# Editing a nanobody against a YCII-related protein

The target is a YCII-related domain-containing protein from a Chloroflexota bacterium.

Target sequence: MLFMITQVHTPETCPKDEGGADTLIDKNAQGLTVKGRWGAWPQHIIWYLVEVNSPDAIQKFLDPGMSRCTSTVTPVAESPIKR

Starting nanobody, numbered sequentially along the chain: QVQLVESGGGLVQAGGSLRLSCAVSGRTSSIIFVGWFRQAPGKEREFVAGIISADESTYVADSAKGRFTISRDNAKNSVYLQMDSLKPEDTALYYCAALAFEVSGGSTNSYVRMYWGQGTQVTVSS

The predicted pose of the binder on its target:
């Protein structure tokens, strides 16, 4: 299963001086593989493309950031638009 | 905020069939994913099958492909697991589960949470 995860924090909750974006996720969540990560520093937005074998891993992945950011979990496909 | 109630478990002979049902209630519009997990004695809980709410795409774990079919009846807010060609290794406690957004303090999608049913036992005898 493929998902796009969006994490949005504020300037006040920004992890920049506290260990960076990695403090907002559990990198050891079993059943989830990060396929890519993107950041928009001025907007305080982080995107993760994740491949998930077990959906409960999504909650584990996001638990560390639960109090510091808003998360959106969107199911995605590799070819959503066809000609 | 999401409630899940399983039914349909029982004892069945190998090669037999069983249909599990899950009644879903509460904030059903917040559900991203709904499906089934199982836990055999001495083993970790594992994903079995599920449905993505947004597009109704279905997923079945490799151990169950070709034998188990997941379906949904939106009018009844129910999810079904049809289990065919059952094997003794399918013996487990089967949980209905949902991944859903939890809204708190006027913020949407503040975090996601797994909701779990109490489980229904499936026992496959040889």
């Amino acid at each position: 299963m493929l998902f796009m995860i969006t994490q949005v924090h504020t300037p006040e909750t920004c992890p920049k001086d506290e260990g960076g974006a990695d403090t907002l996720i559990d990198k050891n969540a079993q059943g989830l593989t990060v396929k890519g990560r993107w950041g928009a520093w001025p907007q305080h937005i982080i995107w993760y493309l994740v491949e998930v074998n077990s959906p409960d891993a999504i909650q584990k992945f996001l638990d560390p950031g639960m109090s510091r950011c808003t998360s959106t979990v969107t199911p995605v496909a590799e070819s959503p638009i066809k000609r | 905020q999401v409630q899940l109630v399983e039914s349909g478990g029982g004892l069945v002979q190998a090669g037999g069939s069983l249909r599990l049902s899950c009644a879903v209630s509460g904030r059903t519009s917040s559900i991203i994913f709904v499906g089934w997990f199982r836990q055999a004695p001495g083993k970790e809980r594992e994903f079995v099958a599920g449905i993505i709410s947004a597009d109704e795409s279905t997923y079945v774990a490799d151990s169950a492909k070709g034998r188990f079919t997941i379906s949904r009846d939106n009018a009844k807010n129910s999810v079904y697991l049809q289990m065919d060609s059952l094997k003794p290794e399918d013996t487990a406690l089967y949980y209905c589960a949902a991944l859903a957004f939890e809204v708190s303090g006027g913020s949407t999608n503040s975090y996601v949470r797994m909701y779990w049913g109490q489980g229904t036992q499936v026992t496959v005898s040889s």

All structures and binding changes here are computational predictions, and none is confirmed by measurement.

## 1. T108K

What happens when the nanobody's T108, a CDR3 residue that only grazes target T70, becomes lysine?

Prediction: Predicted binding is essentially unchanged. K108 also just grazes T70, which suggests that this peripheral position has room for a long, charged side chain. The starting design remains the reference, the best design so far, on which each mutant is built.

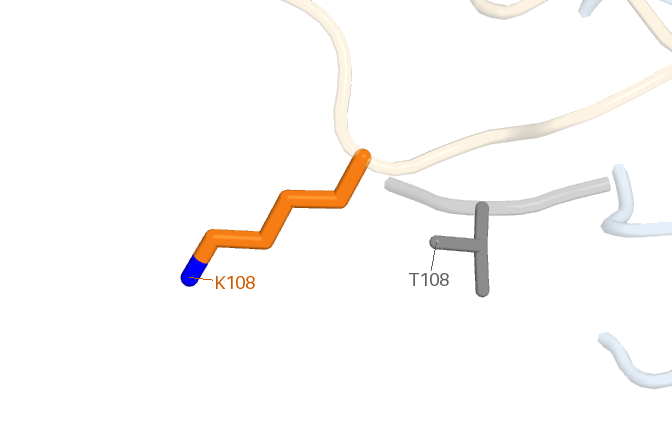
T108K, with the old binder laid onto the new pose, the old side chain gray and the new one orange; target residues, blue elsewhere, are too distant to draw. The close-ups each come from a single predicted structure, whose polar contacts are dashed; the text counts only contacts that most of the models share.

## 2. Y59S/S110L/V112N

In CDR2, Y59 rests on target M1. In CDR3, S110 skims target M66, C69, T70 and S71, and V112 skims target I58, Q59, L62 and V73. What follows from replacing all three?

Prediction: This mutant is expected to be a much weaker binder, and it has no reliable pose. Losing the ring at 59 or putting an amide near hydrophobic residues at 112 could be responsible, but the effects cannot be separated.

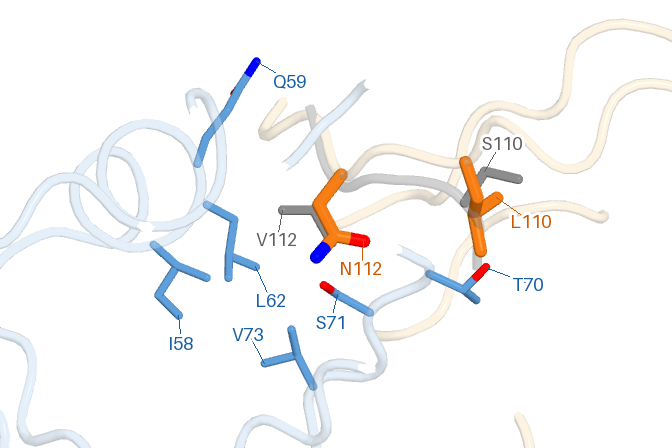
V112N and S110L with target I58, Q59, L62, T70, S71 and V73.

## 3. Y111L

Y111 in CDR3 lies against target M66. How does leucine compare?

Prediction: The edit is predicted to be tolerated, though it is not kept. L111 still meets M66, and binder I32 gains contact with target P75. The flexible methionine apparently accepts either an aromatic or an aliphatic partner.

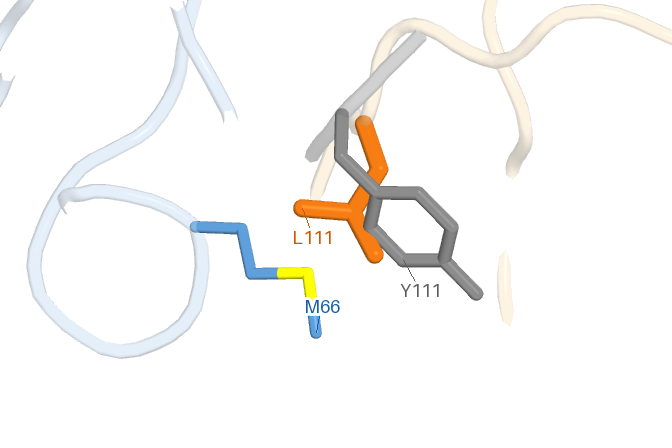
Y111L beside target M66.

## 4. Y111I/V112Q/M114N

In CDR3, Y111 touches target M66, and V112 brushes target I58, Q59, L62 and V73. Binder M114 sits against target D56 and Q59, with a backbone hydrogen bond to Q59. What if they become isoleucine, glutamine and asparagine?

Prediction: Predicted binding is greatly reduced, and the complex cannot be modelled with confidence. Since 111 tolerates leucine, suspicion falls more on the two polar amides facing the target helix, although neither is tested alone.

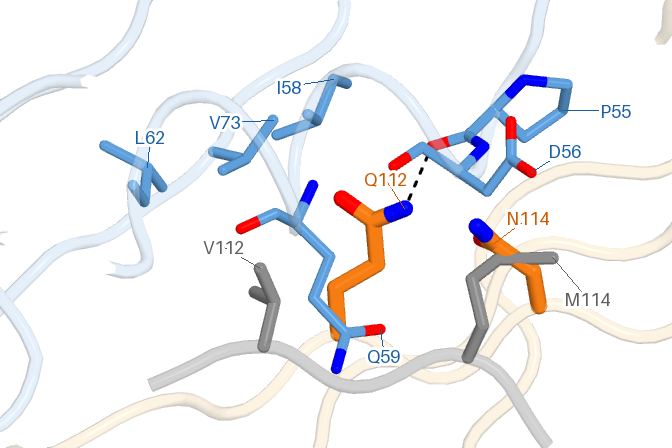
V112Q and M114N with target P55, D56, I58, Q59, L62 and V73.

## 5. Y59L

What does leucine do in place of Y59, the CDR2 ring on target M1?

Prediction: The mutant is predicted to bind worse, and its placement is uncertain. Hydrophobic character alone seems insufficient here, perhaps because leucine lacks the broad, flat face that a ring offers to methionine.

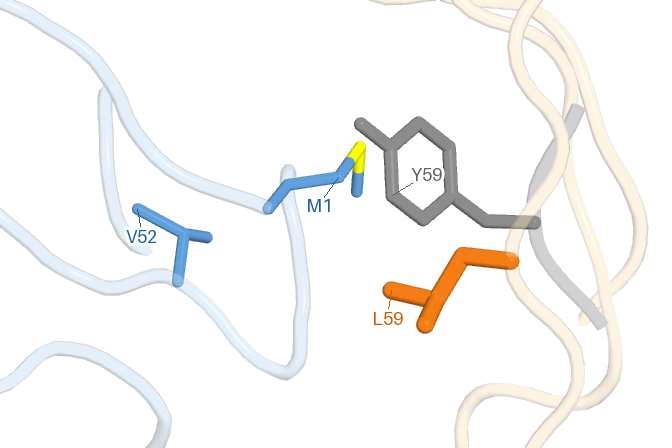
Y59L with target M1 and V52.

## 6. I32R

I32 in CDR1 contacts V73 on a target strand. How does arginine fare there?

Prediction: The edit is predicted to be severely damaging. No dependable pose emerges, but a likely cause is the cost of taking a long, charged side chain out of water and placing it against a nonpolar surface.

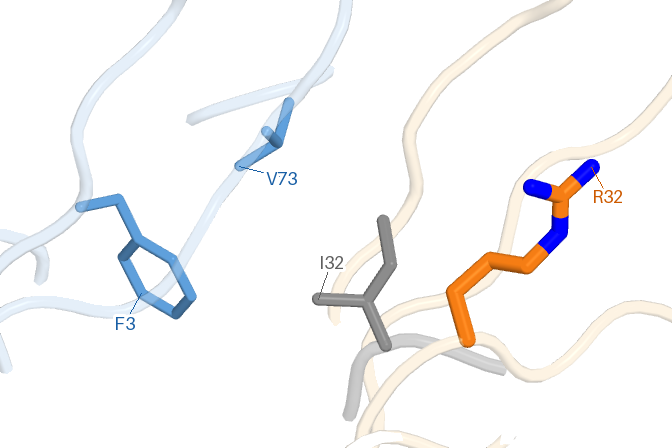
I32R with target F3 and V73.

## 7. F33Y

F33 in CDR1 leans on target M1 and P55. What is the effect of adding a hydroxyl to its ring?

Prediction: By the model, this mutant is far less likely to bind, and its contacts cannot be assigned. The hydroxyl may crowd a tight space or become buried without a hydrogen-bond partner.

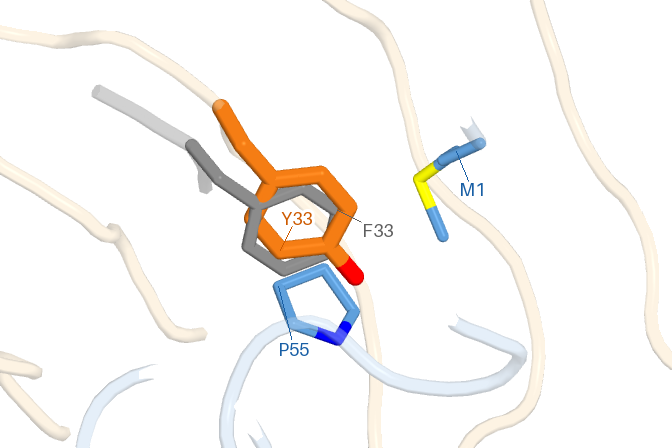
F33Y with target M1 and P55.

## 8. Y59R/L99R/R113Y

Binder Y59 meets target M1, while in CDR3, L99 meets target I58 and R113 only just reaches target Q59. What comes of two new arginines and a tyrosine?

Prediction: A much weaker binder is expected, with no trustworthy pose. Both arginines put charge where there was hydrophobic packing, a plausible cause, though the share of each edit is unknown.

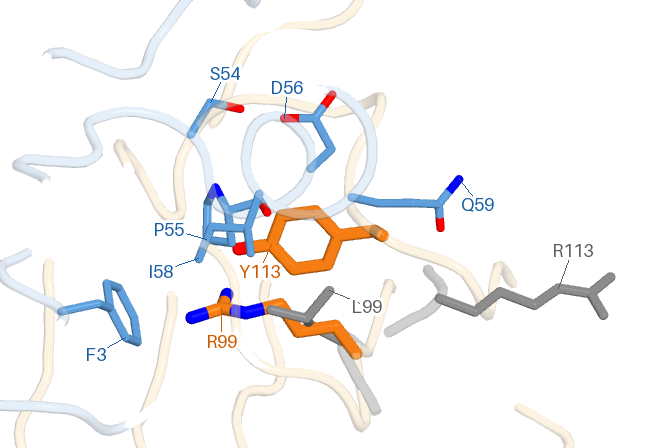
L99R and R113Y, laid onto the earlier design's pose, with target F3, S54, P55, D56, I58 and Q59.

## 9. Y59W

What if binder Y59, which touches target M1, grows into tryptophan?

Prediction: Predicted binding is about unchanged, so the reference stays. W59 spreads over target M1, F3, V52, N53, S54 and P55. Binder F37 gains target P55 and binder A54 gains target P75, while binder F47 loses M1. An aromatic ring seems to suit position 59, but wider contact brings no evident advantage.

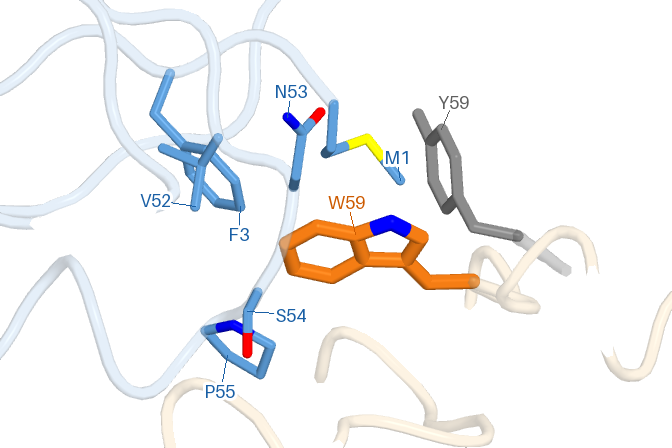
Y59W with target M1, F3, V52, N53, S54 and P55.

## 10. I52L/Y59I

In CDR2, I52 lies against target F3 and P75, and Y59 against target M1. How do leucine and isoleucine serve in their places?

Prediction: The mutant is predicted to bind far worse and is not docked convincingly. As with Y59L, the missing ring may matter, and the altered branching at 52 could add to the loss.

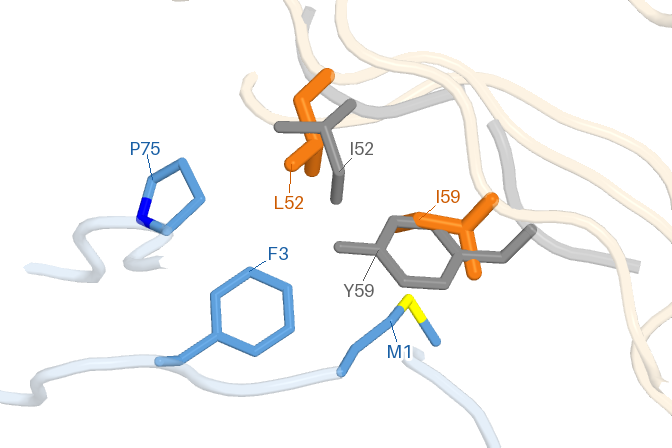
I52L and Y59I with target M1, F3 and P75.

## 11. I52Q

What happens if binder I52, next to target F3 and P75, becomes the polar glutamine?

Prediction: Predicted binding is reduced. Q52 keeps P75 but loses F3, and binder I32 also picks up P75. An amide is probably a poorer partner for the target's phenyl ring than a branched hydrocarbon.

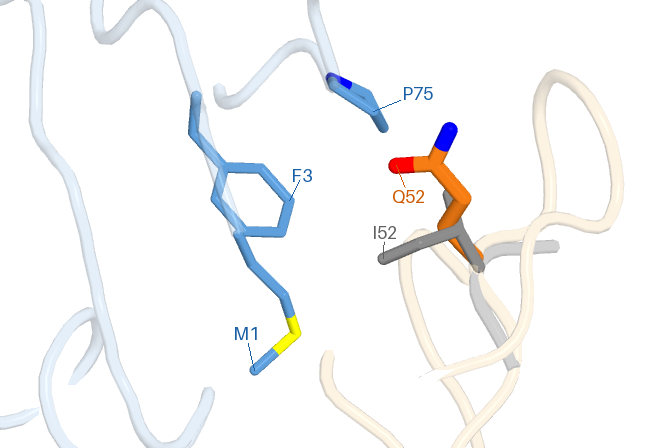
I52Q with target M1, F3 and P75.

## 12. N109Y/M114H

In CDR3, N109 lightly touches target T70 and S71, while M114 contacts target D56 and Q59 and hydrogen-bonds to Q59 through its backbone. What does a ring at each position do?

Prediction: The pair is predicted to be highly damaging, leaving no reliable pose. Rigid rings may fit poorly where smaller or more flexible side chains sat, but neither edit can be singled out.

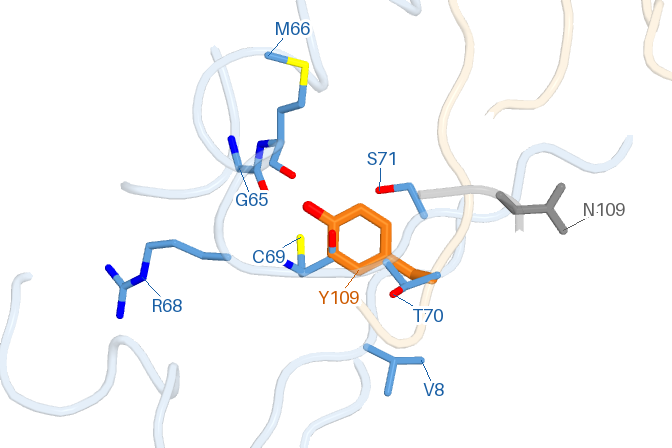
N109Y, laid onto the earlier design's pose, with target V8, G65, M66, R68, C69, T70 and S71.

## 13. F33I

How does isoleucine compare with F33, the CDR1 ring against target M1 and P55?

Prediction: Predicted binding is improved, and this mutant becomes the reference. I33 keeps both contacts, binder F37 and M114 now reach P55, and binder F101 loses target T72. Together with F33Y, this suggests a tight nonpolar site where a smaller side chain lets its neighbours settle closer.

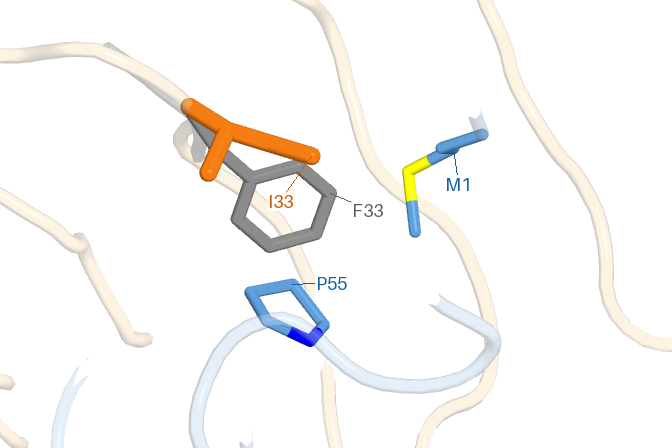
F33I with target M1 and P55.

## 14. I52H/L99I

Binder I52 touches target F3 and P75, and binder L99 touches target I58. With F33I in place, what if they become histidine and isoleucine?

Prediction: The model makes this mutant much less likely to bind and gives it no settled pose. A polar residue at 52 may be unfavourable, as with I52Q, although branching nearer the backbone at 99 could also disturb the fit.

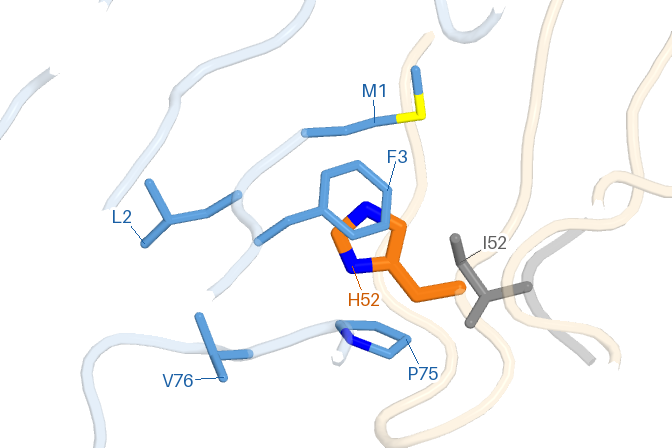
I52H with target M1, L2, F3, P75 and V76.

## 15. F101Y/S110T

In the reference's CDR3, F101 has no consistent target contact, and S110 grazes target C69, T70 and S71. What do an added hydroxyl and an added methyl group change?

Prediction: The pair is predicted to be advantageous, and both edits join the reference. Y101 rests on target T72 and hydrogen-bonds to the backbone of target V73. The backbone of T110 forms hydrogen bonds with T70 and with the backbone of S71. Threonine favours extended conformations and may align the loop with the target strand, but either edit could supply the gain.

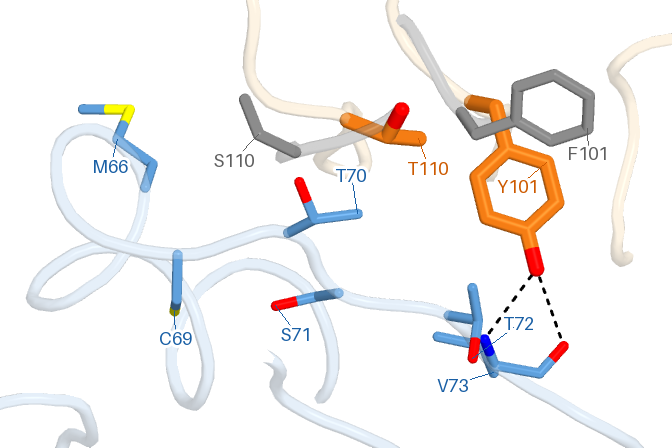
S110T and F101Y with target M66, C69, T70, S71, T72 and V73.

## 16. V103T/T108G/R113K

Within CDR3, V103 makes no lasting target contact, T108 skims target T70, and R113 skims target Q59. What results from editing all three?

Prediction: A stronger binder is expected, and it becomes the reference. T103 and G108 have no persistent contact, and K113 still only skims Q59. The gains lie elsewhere: binder N109 hydrogen-bonds to target T70, binder V112 meets target I58, and binder A54 meets target P75. The edited residues' own contacts do not explain the result. Glycine may let the loop bend closer, but it is not tested alone.

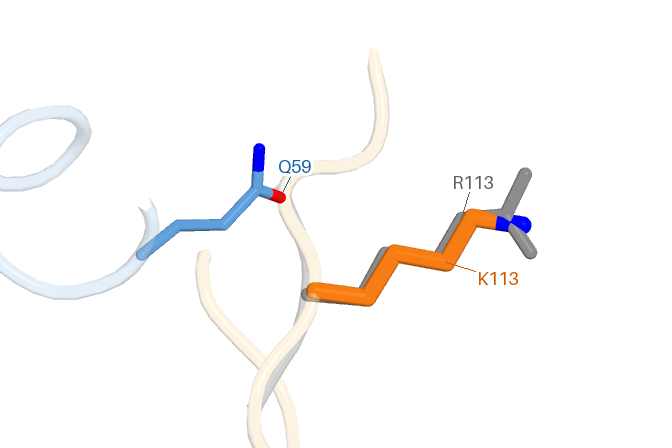
R113K beside target Q59.

## 17. I32V/Y101N

Binder I32 contacts target V73, while binder Y101 lies on target T72 and hydrogen-bonds to the V73 backbone. What if both become smaller?

Prediction: The mutant is predicted to bind worse, so the reference stands. V32 shifts to target F3 and P75, while N101 touches T72 and V73 and keeps the hydrogen bond. Binder L99 gains target P55 and V73. Binder N109 gains packing against target T70 but loses its bond to the backbone of target S67, and binder I33 and A54 lose F3 and P75, respectively. Keeping the bond at 101 is evidently not enough; the missing ring or the rearranged packing may account for the loss.

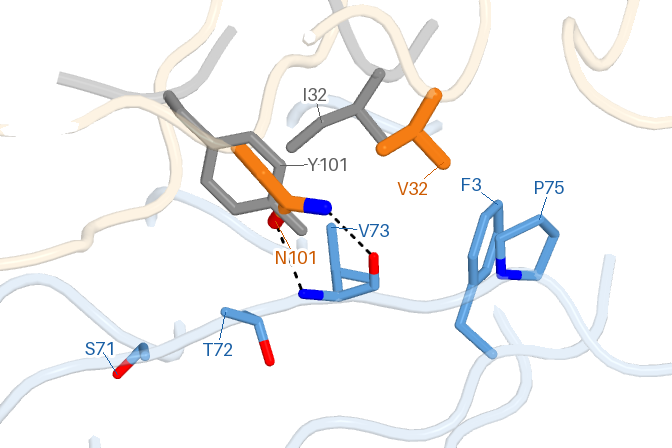
Y101N and I32V with target F3, S71, T72, V73 and P75.

## 18. Y101L

How does leucine do in place of binder Y101, which engages target T72 and the backbone of target V73?

Prediction: Predicted binding is reduced, and the edit is dropped. L101 only brushes target S71 and T72, and the hydrogen bond is gone. Binder I33 trades target F3 for M1, and binder A54 loses target P75. Tyrosine's reach and polar tip probably both help at this strand.

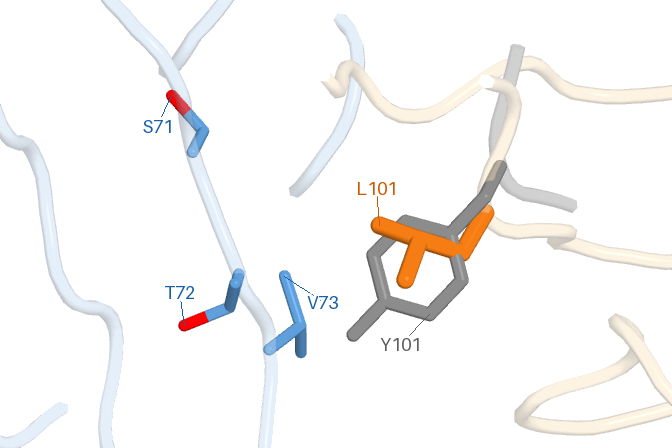
Y101L with target S71, T72 and V73.

## Which design comes out best?

Mutant 16, carrying F33I/F101Y/V103T/T108G/S110T/R113K, is predicted to bind far better than the starting nanobody, and its interface is modelled with confidence.

Final sequence: QVQLVESGGGLVQAGGSLRLSCAVSGRTSSIIIVGWFRQAPGKEREFVAGIISADESTYVADSAKGRFTISRDNAKNSVYLQMDSLKPEDTALYYCAALAYETSGGSGNTYVKMYWGQGTQVTVSS

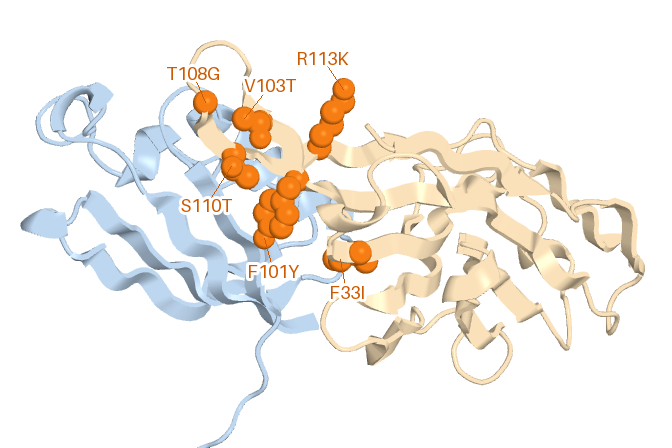
The whole final complex, with the target pale blue, the binder pale orange and the side chains that differ from the start as orange spheres.

## What does this target want from a binder?

The predictions favor well-fitted nonpolar cover for target M1, F3, P55, V73 and P75. Isoleucines at binder positions 32, 33 and 52 supply it, supported by A54 and framework F37 and F47. Binder position 59 does best with an aromatic ring, either tyrosine or tryptophan.

Along the target strand from T70 to V73, they favor hydrogen bonds from binder Y101, N109 and the backbone of T110, possibly helped by glycine at 108. Target helix residues D56, I58, Q59, L62 and M66 are covered by the largely hydrophobic L99, Y111, V112 and M114 of the binder, with leucine also accepted at 111.

Single edits to the binder argue against arginine at 32, tyrosine at 33, glutamine at 52, and leucine at 59 or 101. Polar or charged residues at 99, 112 and 114 also look best avoided, though that evidence comes only from combined edits.